Designing a minibinder against a HigA-family antidote protein

The site on this target poses a mixed chemical problem. Greasy side chains at the start of the chain and on a neighbouring helix lie among hydroxyl groups and charges of both signs, so a binder has to cover nonpolar surface while leaving polar groups with suitable partners. The target is a HigA-family addiction module antidote protein from Burkholderiales, and the binder is a helical protein of 89 residues. All structures and binding outcomes here are computed predictions, and none comes from an assay.

Target sequence: MITMHPGEYLQVSYMEPHGLTQKDLAASLGVSTAAVSRLLAGKSDLSPEMAVRLQLVFGRSAESWMSMQTSHSLALAKAALDPASVRPIFLGEKDAA

Starting binder: SKKKEEIYKKGKAELEEAINKKLDLYKSELVKNFIKELFESPGFGDSLDKAQEEIETMDNEKDRKEALAILLDIQDGYKKIIKKIKEAQ

Predicted complex (target, then binder):
Amino acid sequence: MITMHPGEYLQVSYMEPHGLTQKDLAASLGVSTAAVSRLLAGKSDLSPEMAVRLQLVFGRSAESWMSMQTSHSLALAKAALDPASVRPIFLGEKDAA
Amino acid sequence: SKKKEEIYKKGKAELEEAINKKLDLYKSELVKNFIKELFESPGFGDSLDKAQEEIETMDNEKDRKEALAILLDIQDGYKKIIKKIKEAQ
Repeated sequence: MITMHPGEYLQVSYMEPHGLTQKDLAASLGVSTAAVSRLLAGKSDLSPEMAVRLQLVFGRSAESWMSMQTSHSLALAKAALDPASVRPIFLGEKDAA
Repeated sequence: SKKKEEIYKKGKAELEEAINKKLDLYKSELVKNFIKELFESPGFGDSLDKAQEEIETMDNEKDRKEALAILLDIQDGYKKIIKKIKEAQ
């Protein structure tokens, strides 16, 4: 599964090609430049409120933004988890009978 | 079915058009050619891992990031096409 932090995606897909600054983005989104800076640096997760703001500014659906964040967060969690620290619970045929 | 095939073909054509407009904003011919070949691939939806590996071989960091961002757009569009097909059942 391919993933990218939504902040990096924003930078590459919207800001750089159109010459948008962090100040421009903050003004359009109605948030502080500090909030934008943290998002673009990958220092903060994209919230549902931010996803709605991004939909209103850029048109890509809030659901699509949240899916991108979820995929990225899951990839990080999977990479960090030691599978041996978790044991499956067998809820198969014997227990279901 | 013929309706499901029409949804897929229309969706893929619309996605390709949107992606081409975005590619026009990028300067890299390497990225543009890579994405065009991906759309022409017989296994369009099946090769995302292979495409990601190929992106990692690009020398230019900007090219890798642009290609990856476009690949995410393609994945997102493909998921929407498949959802429409399932809803038509």

In the starting model, the binder's fourth helix, from Lys65 to Asp76, supplies most of the interface, lying across the target's Ile2, Met4, Glu8, Tyr9, Val12, Arg60 and Ser64. The binder's Lys22, Leu25 and Tyr26 meet the target between Tyr9 and His18. Every swap is in the binder and is made on the best design so far.

Mutant 1. With arginine in place of Lys22, glutamate in place of Leu68 and tyrosine in place of Asp76, the predicted effect on binding is negative. Arg22 loses the lysine's hydrogen bond to the target's Tyr9. Glu68 gives up the target's Met4 and brings a negative charge near its Glu8, while Tyr76 loses the aspartate's contact with target Arg60 and hydrogen bond to Ser64. Any of these could contribute, and the starting design stays.

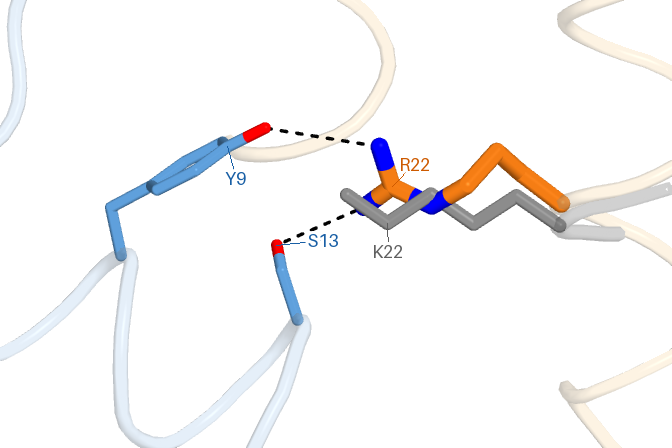
Arginine in place of Lys22 beside the target's Tyr9 and Ser13, with the old side chain gray, the new one orange and target residues blue. Throughout, dashed lines are the polar contacts of just the one model drawn; the discussion ignores those that don't recur across predictions.

Mutant 2. The form with phenylalanine in place of Gln52, tyrosine in place of Glu66 and serine in place of Asp76 is predicted to grip the target less tightly. Tyr66 settles against the target's Val12, but Phe52 only grazes its Ile2, and the short, uncharged Ser76 hardly reaches its Arg60 and Ser64. The binder's Lys22 and Leu71 also lose contacts. These losses probably outweigh the gain, and the swaps are dropped.

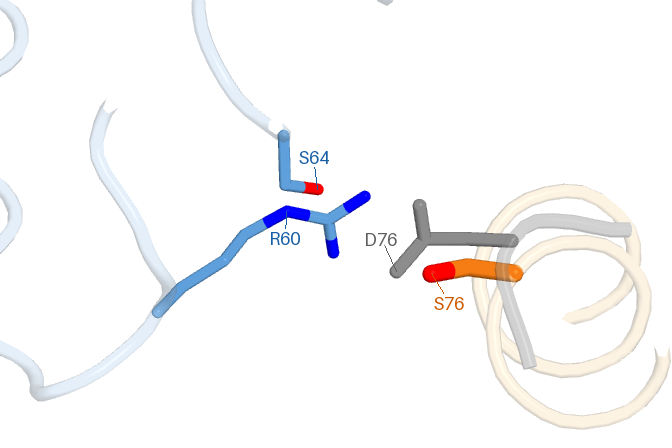
Serine in place of Asp76, with the target's Arg60 and Ser64.

Mutant 3. With alanine in place of Gln52, lysine in place of Glu56 and tryptophan in place of Leu71, modelled binding surpasses that of the best design so far. Ala52 and Trp71 keep their predecessors' contact with the target's Ile2, and Lys56 joins them where glutamate made no lasting contact. Enclosing this greasy side chain with a methyl group, a broad ring and lysine's hydrocarbon stem plausibly offsets some contacts lost elsewhere. No single swap can take the credit, and all three are carried forward.

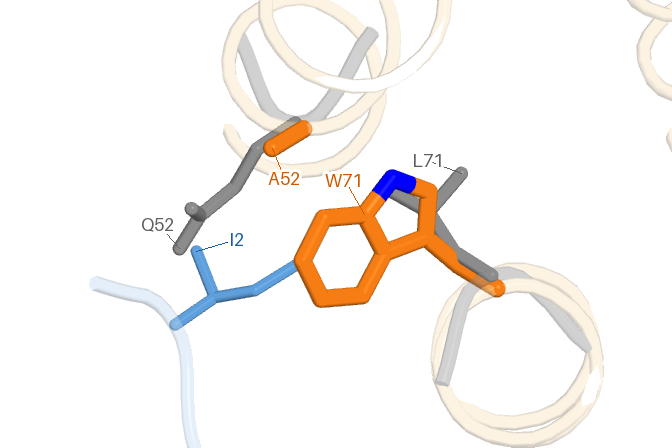
Alanine in place of Gln52 and tryptophan in place of Leu71 around the target's Ile2, with the old binder laid onto the new pose.

Mutant 4. Serine in place of Leu68 seems to help predicted binding. Leucine touched the target's Ile2 and Met4, whereas serine touches only Ile2, but its neighbours gain. The binder's Ala52 reaches target Met1, Lys56 hydrogen-bonds to the Met1 backbone, and Leu72 regains contact with Ile2. A smaller side chain may let the start of the target chain seat more closely. The swap is kept.

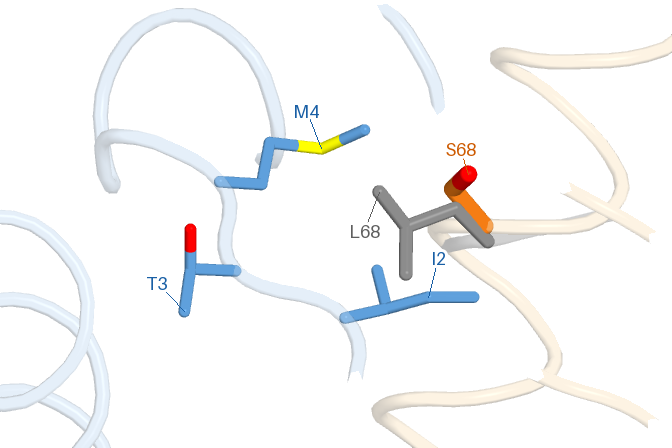
Serine in place of Leu68, with the target's Ile2, Thr3 and Met4.

Mutant 5. For methionine in place of Lys12 and glycine in place of Glu37, the model expects binding to hold. Neither position, in the binder's first and second helices, engages the target before or after, which probably explains the indifference. The best design so far is unchanged.

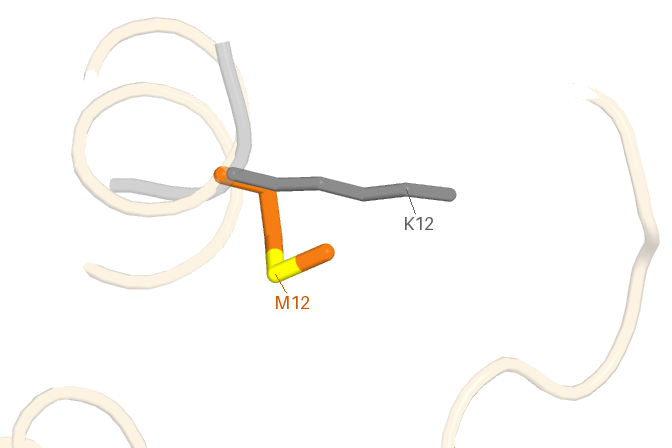
Methionine in place of Lys12, with no target residue close enough to draw.

Mutant 6. With valine in place of Leu25 and lysine in place of Asp76, the predicted effect is strongly negative. The model cannot place this binder reliably, so its new contacts are unknown. Leu25 rested on the target's Pro17 and His18, which the shorter valine may struggle to reach. Lys76 would put a positive charge beside the target's Arg60, where a negative one sat. Both explanations are inferences, and neither swap is kept.

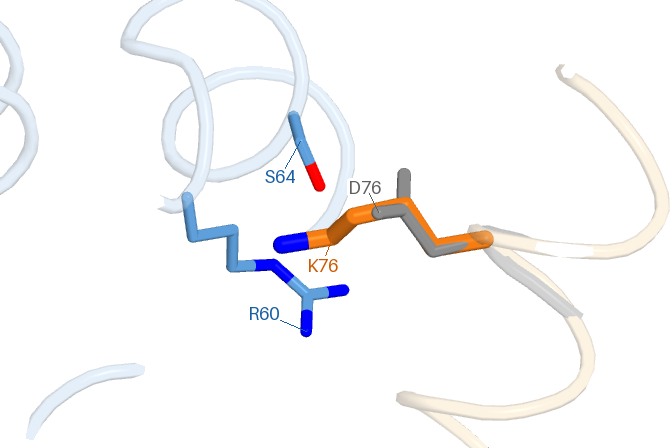
Lysine in place of Asp76 near the target's Arg60 and Ser64, laid onto the earlier design's pose.

Mutant 7. The form with glutamine in place of Glu66 and glutamate in place of Asp73 is predicted to grip about as tightly. Position 66 skims the target's Val12 either way. Asp73 made a hydrogen bond to the target's Tyr9 and a salt bridge with its Arg60, and the longer glutamate only brushes them. The binder's Leu72 gains Tyr9, but Lys22 and Lys65 lose contacts, so the contacts do not readily explain the tie. Neither swap is adopted.

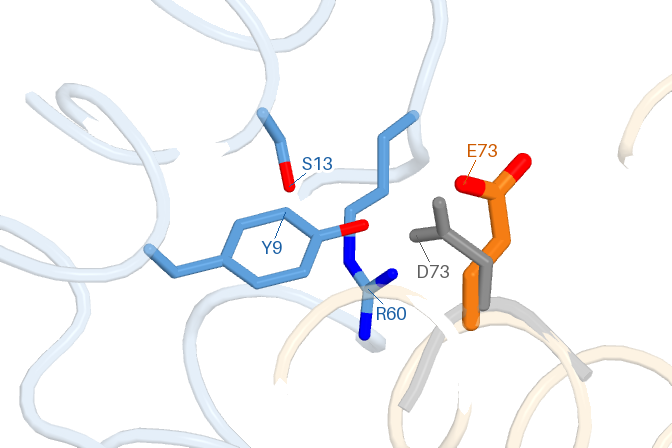
Glutamate in place of Asp73, with the target's Tyr9, Ser13 and Arg60.

Mutant 8. With tyrosine in place of Leu25, modelled binding resembles that of the best design so far. The ring keeps contact with the target's His18 but gives up Pro17, while the binder's Lys22 gains a hydrogen bond to target Tyr9. This position seems to accept another large side chain without profiting from it, and leucine stays.

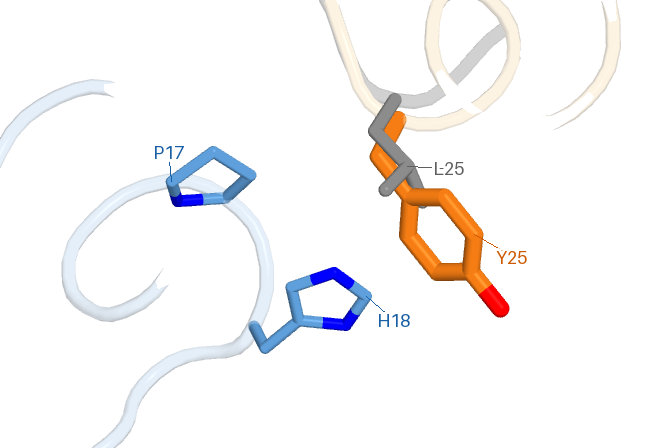
Tyrosine in place of Leu25, with the target's Pro17 and His18.

Mutant 9. Glutamate in place of Gln75 seems not to matter for predicted binding. Gln75 touched the target's Ile2 in the starting design but no longer does so consistently, and glutamate finds no partner either. The added charge probably faces solvent. The swap is left behind.

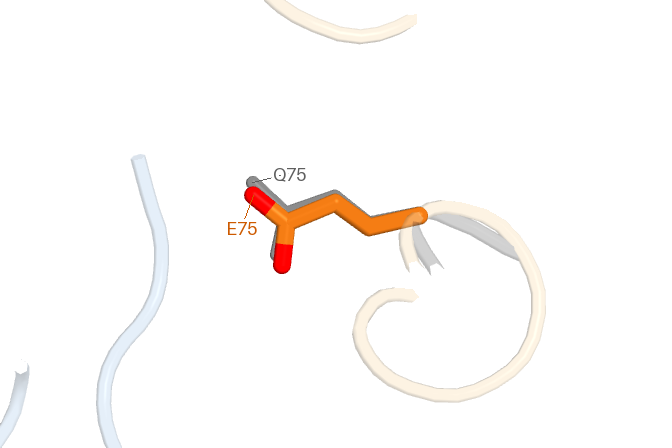
Glutamate in place of Gln75, with no target residue close enough to draw.

Mutant 10. For isoleucine in place of Tyr26, isoleucine in place of Ala52 and valine in place of Trp71, the model expects binding to fall sharply. Ile26 loses the tyrosine's hold on the target's Pro17. Ile52 keeps target Met1 but loses Ile2, Val71 does the reverse, and the binder's Ile55 also lets go of Ile2. Despite a few gains elsewhere, two separate patches appear to loosen together, and all three swaps are discarded.

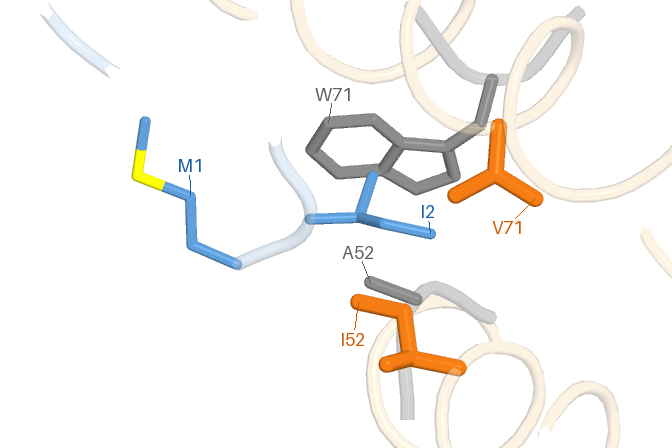
Isoleucine in place of Ala52 and valine in place of Trp71, with the target's Met1 and Ile2.

Mutant 11. The predicted effect of phenylalanine in place of Leu72 is negative. Leucine sits against the target's Ile2 and Met4, and the ring keeps these while adding the target's Thr3, Tyr9 and Met68. A contact list alone would suggest a gain, but touching more residues need not mean fitting better. The rigid ring may crowd this spot, and leucine is retained.

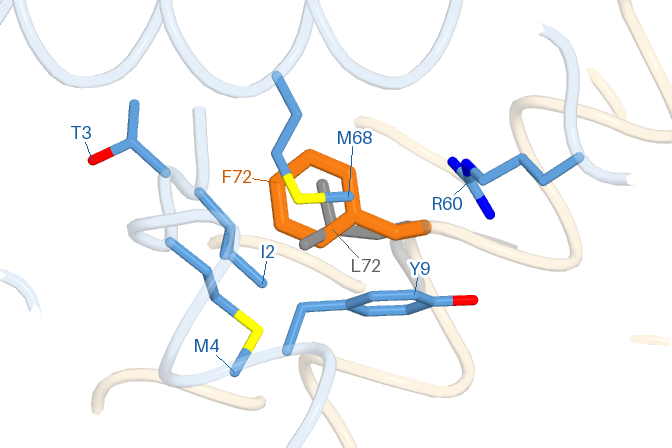
Phenylalanine in place of Leu72, among the target's Ile2, Thr3, Met4, Tyr9, Arg60 and Met68.

Mutant 12. The form with glutamine in place of Lys65 and serine in place of Ala69 is predicted to grip far less tightly, and the model finds no dependable arrangement for the complex. Lys65 formed a salt bridge with the target's Glu8, which neutral glutamine cannot reproduce. Ala69 nestled against the target's Tyr9 and Val12, where a hydroxyl might be buried without a partner. Either could be responsible, and both swaps are dropped.

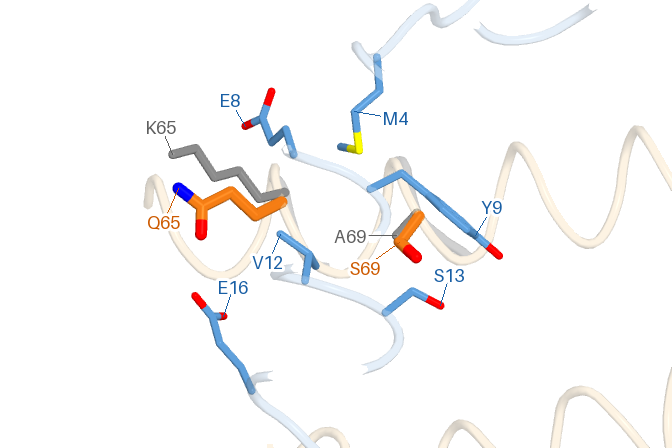
Glutamine in place of Lys65 and serine in place of Ala69 near the target's Met4, Glu8, Tyr9 and Val12, laid onto the earlier design's pose.

Mutant 13. With proline in place of Ala52, glycine in place of Ala69 and glutamate in place of Leu72, modelled binding trails far behind the best design so far. The binder's position on the target becomes uncertain. All three original residues made nonpolar contacts from within helices. Proline and glycine tend to destabilize helices, and glutamate would push a charge against the target's Ile2 and Met4, so there are several likely causes. None of the swaps is kept.

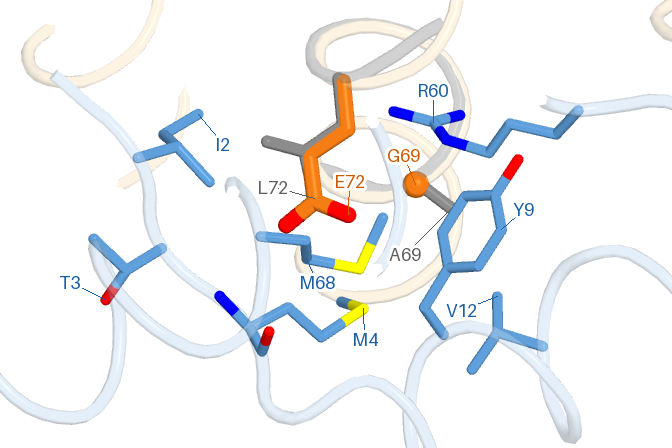
Glutamate in place of Leu72 and glycine in place of Ala69 near the target's Ile2, Met4, Tyr9 and Val12, laid onto the earlier design's pose.

Mutant 14. Leucine in place of Glu53, asparagine in place of Lys56 and glutamine in place of Glu66 together seem to make little difference to predicted binding. Positions 53 and 66 had only glancing contacts. Asn56 loses the hydrogen bond to the target's Met1 backbone, while the binder's Tyr26 gains contact with target Val12. That bond may therefore be dispensable, or its loss compensated. The best design so far stands.

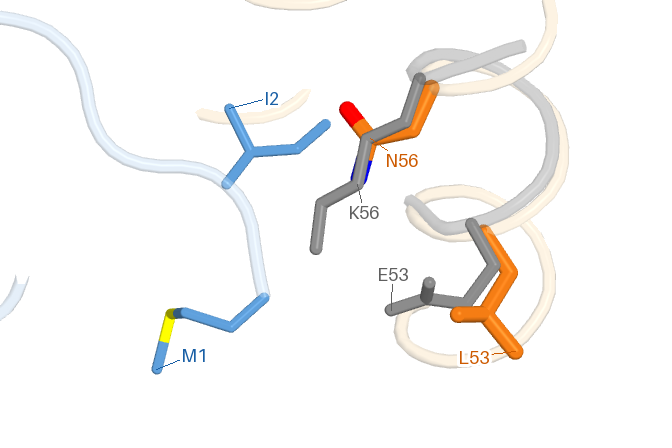
Asparagine in place of Lys56 and leucine in place of Glu53, with the target's Met1 and Ile2.

Mutant 15. For glutamate in place of Lys4 and threonine in place of Glu66, the model expects binding to rise. Position 4 stays clear of the target, and Thr66 skims the target's Val12 much as glutamate did. The binder's Leu72 gains target Tyr9, while Lys65 loses Val12 contact. Similar shifts accompanied the tie in mutant 7, so the contacts leave this improvement unexplained. Both swaps are carried forward.

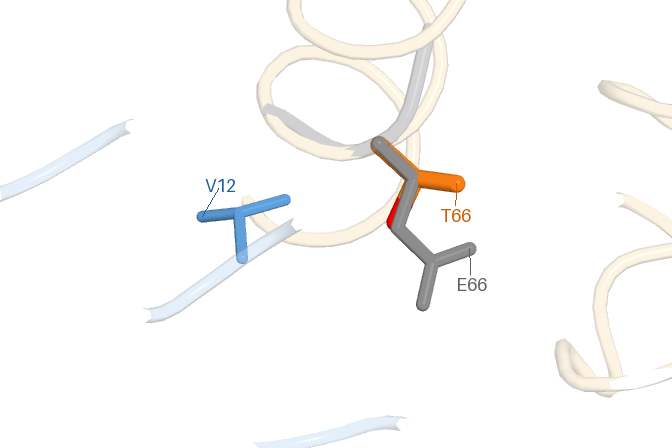
Threonine in place of Glu66, with the target's Val12.

Mutant 16. With serine in place of Leu25 and phenylalanine in place of Leu72, the predicted effect is strongly negative. Ser25 loses the target's His18 and scarcely reaches its Pro17. Phe72 adds the target's Thr3 and Met68 but loses Tyr9. The drop is larger than with phenylalanine alone in mutant 11, suggesting that shrinking position 25 has its own cost, although the parent designs differ. Neither swap is kept.

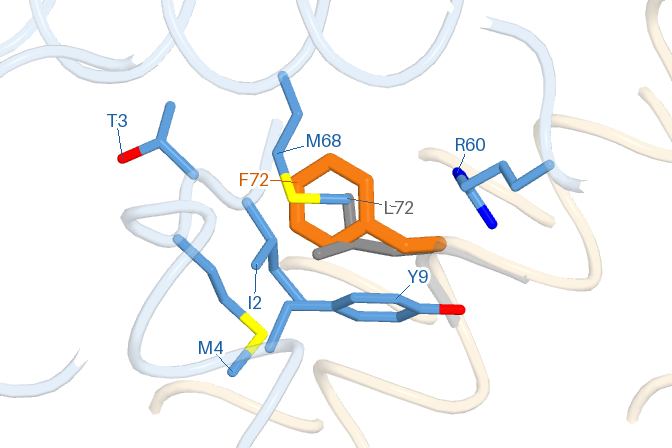
Phenylalanine in place of Leu72, with the target's Ile2, Thr3, Met4, Tyr9, Arg60 and Met68.

The best design overall is mutant 15, which differs from the start by Glu4, Ala52, Lys56, Thr66, Ser68 and Trp71. Its interface is modelled with confidence, and it is predicted to bind far better than the starting design.

Final binder: SKKEEEIYKKGKAELEEAINKKLDLYKSELVKNFIKELFESPGFGDSLDKAAEEIKTMDNEKDRKTASAIWLDIQDGYKKIIKKIKEAQ

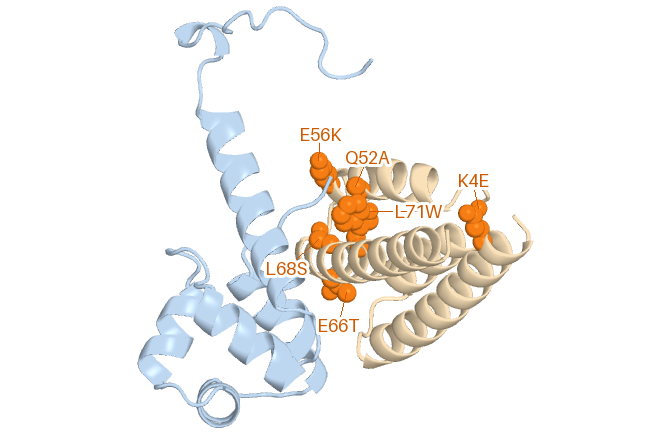
The whole final complex, with the target pale blue, the binder pale orange and the side chains that differ from the start as orange spheres.

The predictions favor a binder that wraps the target's Met1 and Ile2, here using Ala52, Ile55, Lys56 and Trp71, with a small serine at 68. In the middle of the site they favor the binder's Ala69 and Leu72 against the target's Met4 and Tyr9, with leucine preferred to phenylalanine. At the target's Pro17 and His18, they favor a large side chain at binder position 25, either leucine or tyrosine, next to Tyr26.

Around this nonpolar centre, the favored design matches charges. Its Lys65 faces the target's Glu8, its Asp73 meets target Tyr9 and Arg60, and its Asp76 meets target Arg60 and Ser64, although position 73 tolerates glutamate. Its Lys22 hydrogen-bonds to target Ser13. The predictions argue against shrinking position 25, replacing Asp76 or Ala69, removing the charge at 65, putting acids at 68 or 72, and introducing helix breakers at the interface. These warnings come from combined swaps, so they are less certain than the preferences for Ser68 and Leu72, which were each tested alone.